# Redesigning a minibinder against a CdiI immunity protein

The target was a CdiI immunity protein domain-containing protein from Actinomycetes.

Target sequence: MTADPRAELLAVFDDLRALLSQPDNDFSWSSWFGADDALAEVDEISAAIRAARTAADLPKFEIRSLFVPTGPVQEVSLSSGWGARFLTLADRCDAALEATS

Starting binder sequence: MTLEELFEAFRYRLEKFFESAEEKGISPEELRERFENYTEASLEAMMSWAEANEDEGLTDDDYELIEEALEEAVEIYEERLAR

Predicted structure:
Amino acid sequence: MTADPRAELLAVFDDLRALLSQPDNDFSWSSWFGADDALAEVDEISAAIRAARTAADLPKFEIRSLFVPTGPVQEVSLSSGWGARFLTLADRCDAALEATS
Amino acid sequence: MTLEELFEAFRYRLEKFFESAEEKGISPEELRERFENYTEASLEAMMSWAEANEDEGLTDDDYELIEEALEEAVEIYEERLAR
């Protein structure tokens, strides 16, 4: 378990943002229409994570909605060739969310 | 994660998809194409997840739930077209 799950969530989202910023991503099978949609949503959720004062304030459903199997991160990662990185991010995200319980 | 939790997340993502399409002014022709791609990818993800997480494979009830989720997606799409 991480000592600071909020800090770990932010680290996951920083890494995710970097991956989604790559110029060769394919968004065409995901719920995102392009990189601008993806980055805007990641930034919105990161801001909510930073603003949270307690675990109850964390946007846990919104975070999980990105990483679920039908979510846009998995789909973009497979379409864009970084599925292994997705698996690592998803594991880190799950562990951090579990630590907030 | 339960199949019900997966469907709740899917409904949320679907609403975000349609909200973004309105904000961007996506043409009806492009929206249909993207909706079909997105729902096809989502179906494949649901089936793969269910198969990986079921000891005995998918039950008839599991298939019905997945079918219902996709029918809801189509209903939302049609409502958005009708305004």

All structures and binding effects described here were computed, and none was measured in an experiment.

## The contacts around target F33 and V68

Trial 1 introduced L6Y+I26F+R34Q into the starting design, the first parent. Binder L6 lay against target V68, P69 and T70, and binder I26 against target F33. Binder R34 touched target S28 and F33 and hydrogen-bonded to the target backbone at F27, S28 and W32.

The variant was predicted to behave as a severely compromised binder, and the parent was retained. It could not be placed reliably on the target. Glutamine may have been too short to reproduce the arginine's hydrogen bonds, but either new aromatic ring could also have caused crowding.

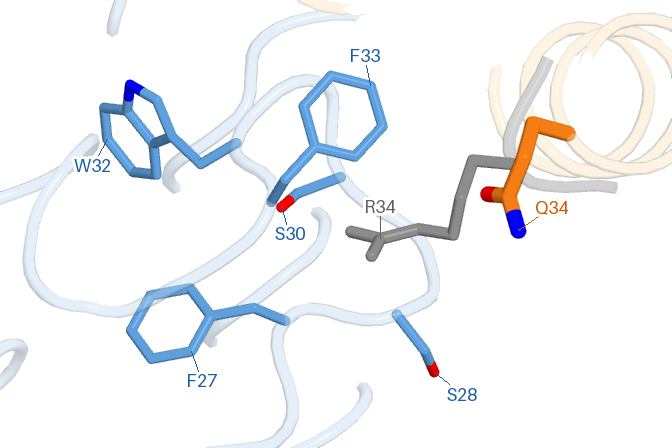
R34Q beside target F27, S28, W32 and F33, with the old side chain in gray, the new one in orange and target residues in blue. These views use one predicted model apiece and draw its polar contacts as dashes; some don't hold up in repeat predictions, and the text doesn't count them.

Trial 2 made the single mutation A9F in the binder's first helix, where the alanine had touched only target V68. With this mutation, binding was predicted to improve, and the variant became the parent.

The phenylalanine kept the contact with target V68 and also reached F61, R64 and S65. Elsewhere, binder R13 gained a hydrogen bond to target S31, while binder M1, L6 and R34 gave up some contact. The likely source of the gain was that the ring covered a partly nonpolar surface that a methyl group had left open.

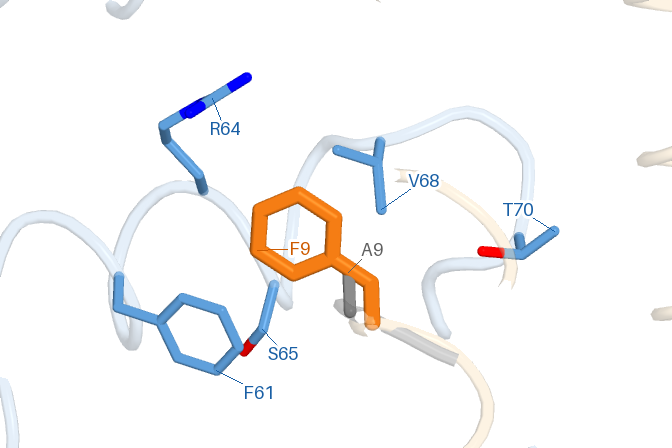
A9F among target F61, R64, S65 and V68.

Trial 3 combined F9W+A21M+R34V. Binder F9 occupied the patch between target F61 and V68, binder A21 and R34 both touched target F33, and R34 hydrogen-bonded to the backbone of target W32.

Carrying these mutations, the binder was predicted to engage the target far less readily, and the parent stayed. No dependable arrangement of the complex emerged. A valine side chain cannot donate a hydrogen bond, which offered one explanation, so the trial did not establish whether tryptophan itself fitted at position 9.

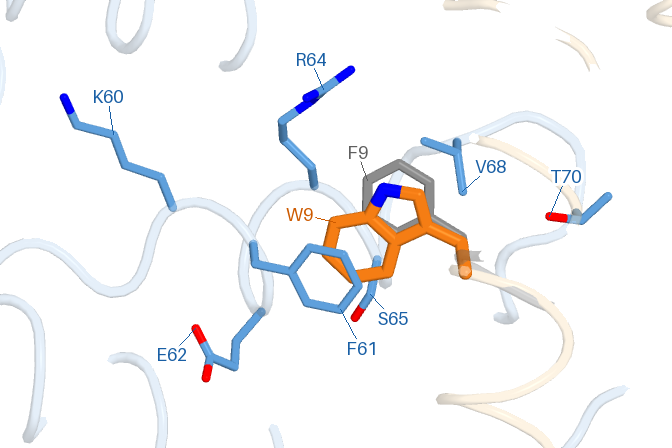
F9W near target F61, R64, S65 and V68, with the variant laid onto the parent's pose.

Trial 4 tested R13F+F17R+Y38W. Binder R13 formed a salt bridge with target E41, hydrogen-bonded to target S31 and S65, and touched P72. Binder F17 rested on target S31 and F33, and binder Y38 on target S30 and S31.

The variant behaved as a much poorer binder in the prediction and was discarded. Its position on the target was uncertain. All three mutations altered residues around target S31, and exchanging charged and aromatic groups there may have spoiled the local fit.

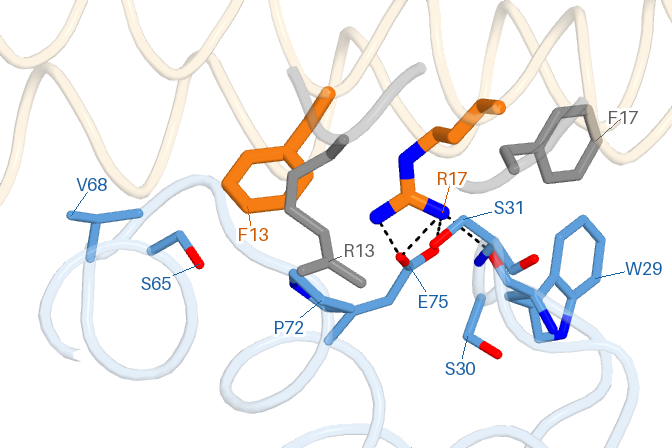
R13F and F17R with target S30, S31, S65 and P72.

Trial 5 brought together L6W+A21W+R34V. Binder L6 touched target P69, while binder A21 and R34 met target F33, the arginine also bonding to the backbone of target W32.

These mutations were expected to weaken binding greatly, and none was kept. The complex had no trustworthy structure from which to read contacts. Two bulky tryptophans might have obstructed the target's approach, although R34V, shared with trial 3, was also a plausible cause.

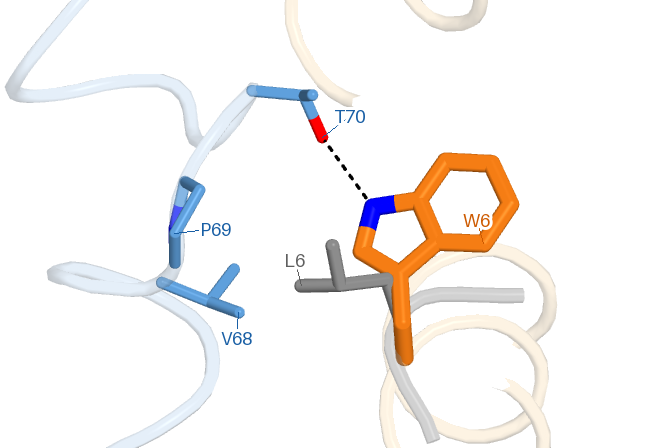
L6W beside target V68, P69 and T70.

## The first helix and its neighbors

Trial 6 made F9Y+F10Q+Y12P. Binder F9 lay across target F61, R64, S65 and V68, binder F10 only grazed target T70, and binder Y12 touched target F61 and S65. The binder was predicted to bind about as before, so the parent was unchanged.

Binder Y9 kept all the partners of the phenylalanine, and Q10 hydrogen-bonded to target T70, including its backbone. Binder P12 retained target F61 but lost S65. Because proline tends to disrupt helices, gains and losses may have cancelled. Tyrosine appeared acceptable at position 9, at least in this combination.

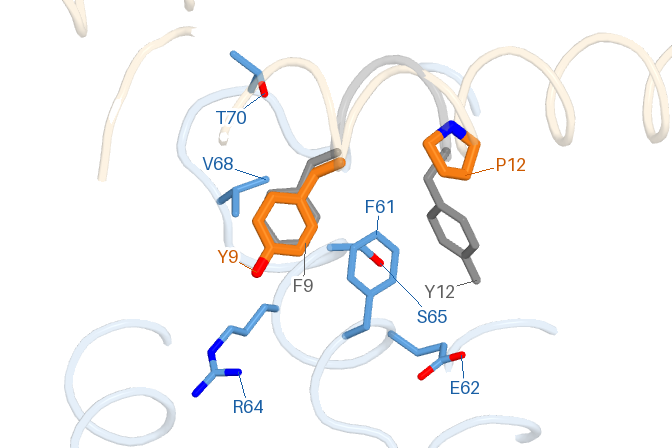
F9Y and Y12P with target F61, R64, S65 and V68.

Trial 7 replaced two arginines through R13F+R34F. Binder R13 had made polar contacts with target S31, E41 and S65, and binder R34 had bonded to the backbone of target W32 while lying against F33.

The variant was modelled as a far weaker binder and was dropped. No reliable binding mode was found. Phenylalanine offers neither positive charge nor side-chain hydrogen bonds, so the loss of polar contacts at both sites, or the rigid bulk replacing them, may have been responsible.

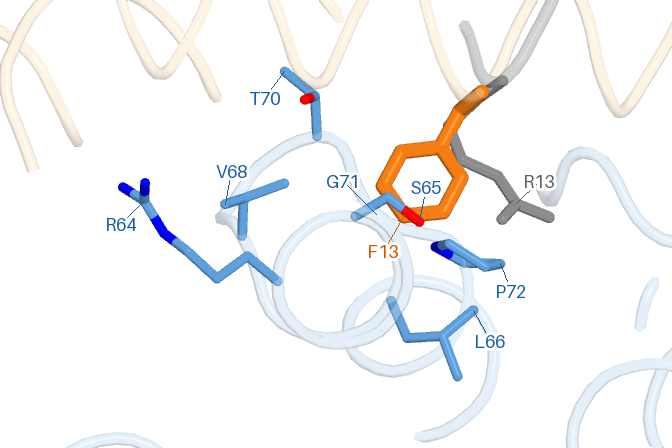
R13F near target S65, V68 and P72, with the variant laid onto the parent's pose.

Trial 8 tested F9L+K24I+L31V. Binder F9 covered the patch beside target F61, and binder L31 brushed target F33. Binder K24 touched target F33 and D37 and formed salt bridges with D36 and D37. If adopted, these mutations were predicted to compromise binding, and the parent stood.

Binder L9 reached the same target residues as F9 had. Binder I24 remained against target F33 and D37 but lost the salt bridges, and V31 made no lasting contact. Removing a positive charge beside two aspartates was a likely cost, and leucine may also have covered its patch less fully than a flat ring.

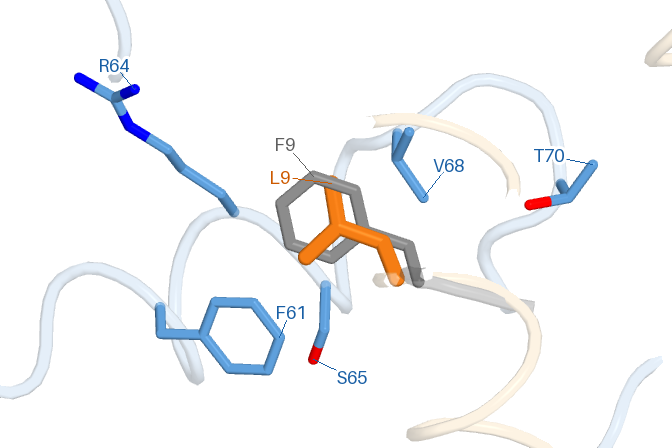
F9L among target F61, R64, S65 and V68.

Trial 9 introduced L6V+Y12W+F17E. Binder L6 touched target P69, binder Y12 met target F61 and S65, and binder F17 rested on target S31 and F33. The resulting binder was predicted to bind much less readily and was set aside.

Binder V6 and W12 preserved the earlier contacts, with W12 adding target E62. Binder E17, however, lost target F33 and sat close to target D37 and E41. Repulsion between these carboxylates, together with the lost nonpolar contact, was the most plausible explanation, though F17E was not tested alone.

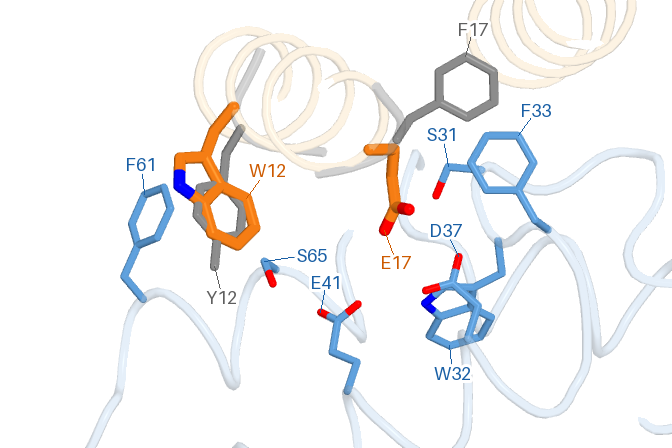
F17E and Y12W with target S31, F33, D37, E41, F61 and S65.

## The target's W32 loop and F61 patch

Trial 10 made R34I alone. Binder R34 had both touched target F33 and hydrogen-bonded to the backbone of target W32. The variant was predicted to behave as a compromised binder, so arginine was retained.

The isoleucine still touched target F33, but the hydrogen bond was gone, and new nonpolar contacts from binder M1, L31 and A45 did not make up the difference. This suggested that arginine was valuable for reaching the target's backbone with a donor group. Its loss probably contributed to the results of trials 1, 3, 5 and 7 as well.

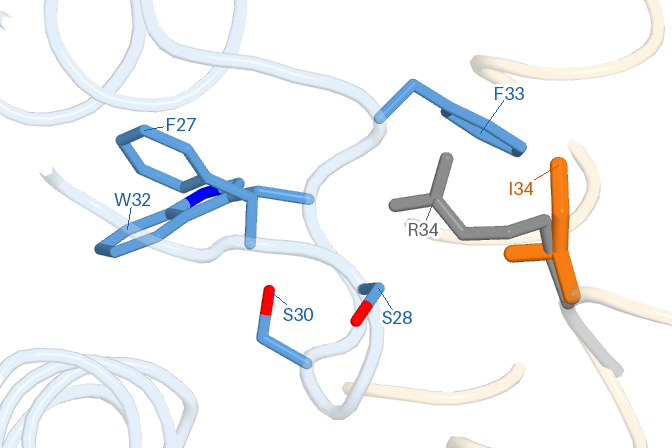
R34I beside target S28, W32 and F33.

Trial 11 paired F9L+K16G. Binder F9 contacted target F61, R64, S65 and V68, whereas binder K16 only skimmed target E41 and E44. With this pair, binding was expected to weaken, and neither mutation was carried forward.

This time binder L9 missed target R64, and G16 had no steady partner. The smaller side chain at position 9 was again a suspect, but glycine could also have destabilized the helix, and it removed a positive charge near two target glutamates.

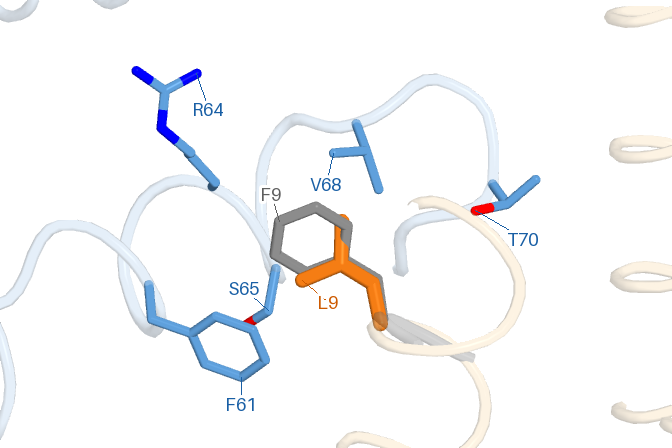
F9L with target F61, R64, S65 and V68.

Trial 12 tested F17L, at the binder position resting on target S31 and F33. The binder was computed to engage the target much as before, and the parent kept F17.

Leucine preserved both contacts. Elsewhere, binder L6 and Y38 gained hydrogen bonds with target T70, while binder A41 and A45 lost contacts. Position 17 thus seemed to need a nonpolar side chain more than an aromatic one, consistent with the result for the glutamate-containing variant in trial 9.

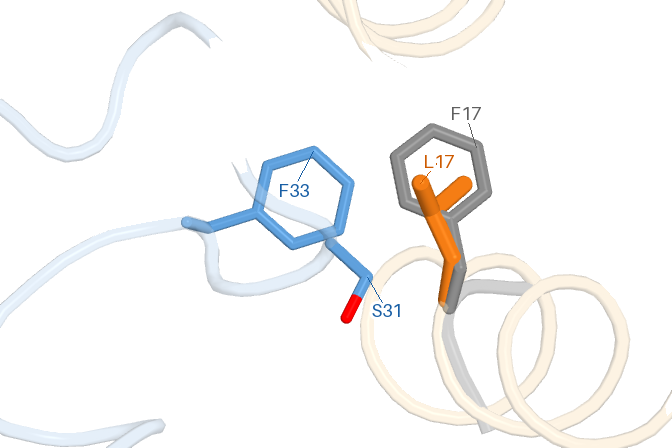
F17L against target S31 and F33.

Trial 13 made R13Q. Binder R13 had formed a salt bridge with target E41, hydrogen-bonded to target S31 and S65, and touched P72. The variant was predicted to be about equivalent to the parent, which remained in place.

The glutamine made only a hydrogen bond to the backbone of target S65. The arginine's larger network was therefore apparently dispensable, perhaps because immobilizing a long charged side chain and stripping away its water cost about as much as the extra contacts returned.

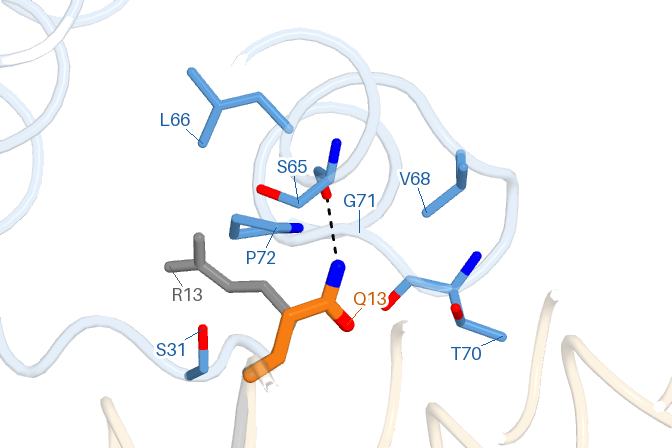
R13Q near target S31, S65 and P72.

Trial 14 combined F9T+M46L. Binder F9 spanned the patch from target F61 to V68, and binder M46, in the second helix, touched target T70. Making both mutations was predicted to impair binding, so they were not kept.

Binder L46 held on to target T70, but binder T9 lost target R64. Although the two effects were not separated, the result agreed with the alanine and leucine variants in suggesting that this patch favored an aromatic ring.

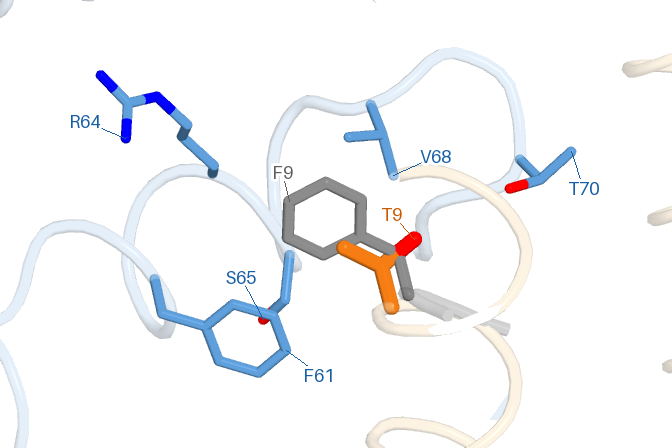
F9T among target F61, R64, S65 and V68.

## The polar contacts near target S28, D37 and S65

Trial 15 introduced A21F+R34N+N37S. Binder A21 and R34 touched target F33, R34 bonded to the backbone of target W32, and binder N37 lay against target W29.

So altered, the binder was predicted to bind far less readily, and the parent was retained. Its placement was too uncertain to assign new contacts. Asparagine can donate hydrogen bonds but probably lacked the reach of arginine, and a phenylalanine at position 21 may have crowded target F33.

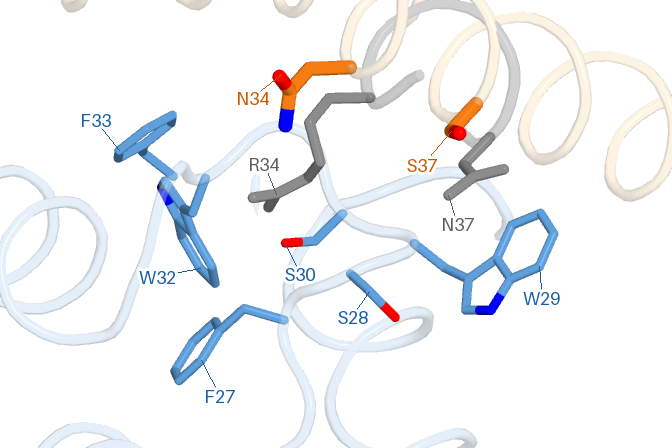
R34N and N37S with target S28, W29, W32 and F33.

Trial 16 tested R13N+K24R+E79R. Binder R13 made its polar contacts with target S31, E41 and S65. Binder K24 touched target F33 and formed salt bridges with D36 and D37, while binder E79, in the third helix, had no persistent target contact. The variant behaved as an improved binder in the prediction and became the parent, adding all three mutations to A9F.

Binder N13 hydrogen-bonded to the backbone of target S65, as glutamine had. Binder R24 lay against target D37 and kept that salt bridge only, and R79 stayed out of contact. These contacts did not explain the gain. A more positive overall charge might have suited the acidic target, but no single mutation could be credited.

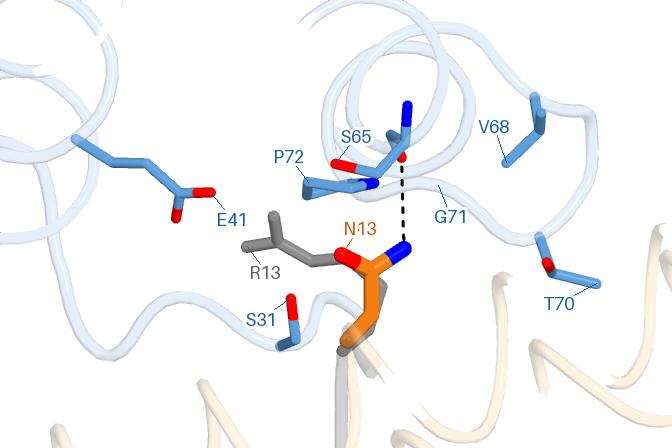
R13N near target S31, E41, S65 and P72.

## The second helix and target P69

Trial 17 made A45F+W49F. Binder A45 touched target T70, and binder W49 rested on target P69. With these mutations, binding was predicted to suffer, and the parent stayed.

Binder F45 reached target P69, T70, Q74, E75 and L78, and binder F49 kept the contact with P69. Binder A41, however, lost target E75. The larger side chain at position 45 may have wedged the helix away from the target, a reminder that touching more residues need not mean fitting better.

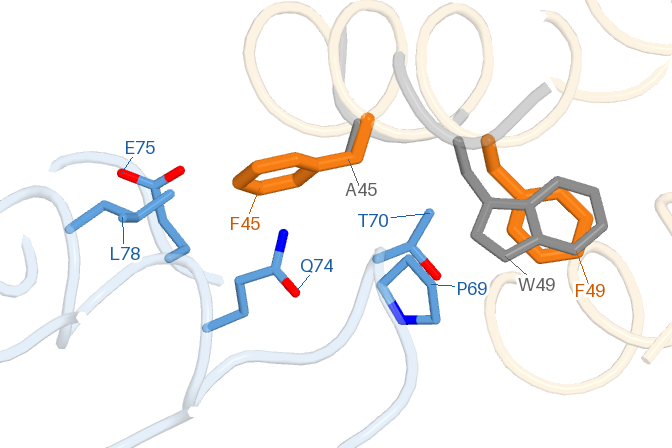
A45F and W49F with target P69, T70, Q74, E75 and L78.

Trial 18 paired L43H+W49F. Binder L43 had no stable contact with the target, and binder W49 lay on target P69. The binder was now predicted to bind more readily, and both mutations were kept.

Binder F49 still touched target P69, H43 made no steady contact, and binder E40 gained a contact with target W29. These small changes left the cause of the improvement unclear. Since W49F was compatible with a gain here, A45F was the more likely liability in trial 17.

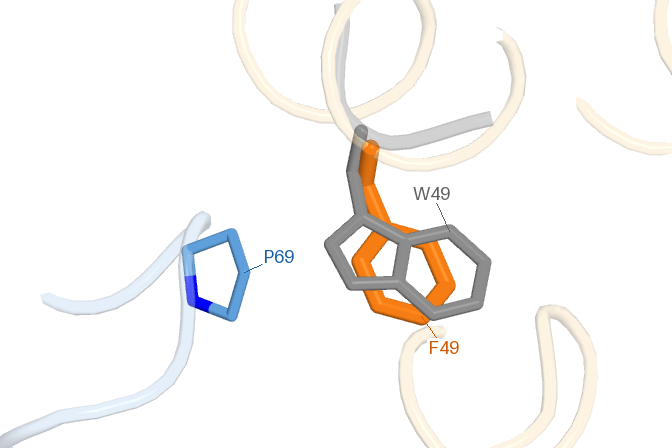
W49F against target P69.

## The complete interface

The best design was that of trial 18, carrying A9F+R13N+K24R+L43H+W49F+E79R. It was predicted to bind far better than the starting design, and its interface was modelled with confidence.

Final binder sequence: MTLEELFEFFRYNLEKFFESAEERGISPEELRERFENYTEASHEAMMSFAEANEDEGLTDDDYELIEEALEEAVEIYERRLAR

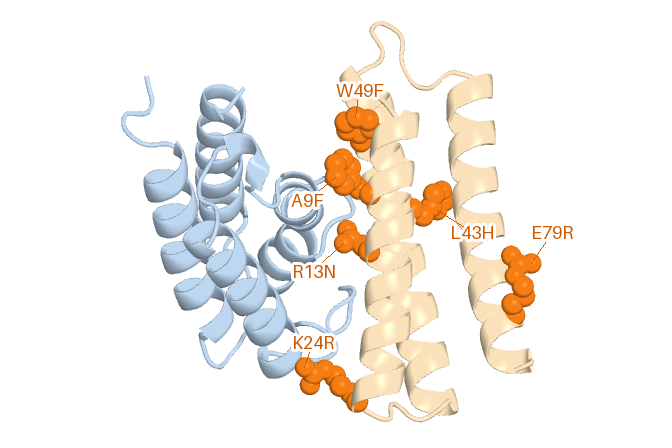
The final complex, with the target in pale blue, the binder in pale orange and the side chains that differ from the start as orange spheres.

The predictions most clearly favored two binder residues, each supported by a single mutation: phenylalanine at position 9, covering target F61, R64, S65 and V68, and arginine at position 34, reaching the backbone of target W32. Tyrosine appeared tolerable at position 9, whereas every variant lacking R34 fared worse.

Around these, the predictions favored phenylalanine or leucine at binder position 17 against target F33 and, less certainly, a positive charge at position 24 beside target D37. Binder position 13 accepted arginine, glutamine or asparagine, each hydrogen-bonding to target S65. Nonpolar binder residues at positions 6, 45, 46 and 49 covered the target loop from V68 to T70.

The predictions argued against replacing R34. On the weaker evidence of combined mutations, they also discouraged a smaller side chain at binder position 9, phenylalanine at 13, a negative charge at 17 near target D37 and E41, and added bulk at 45.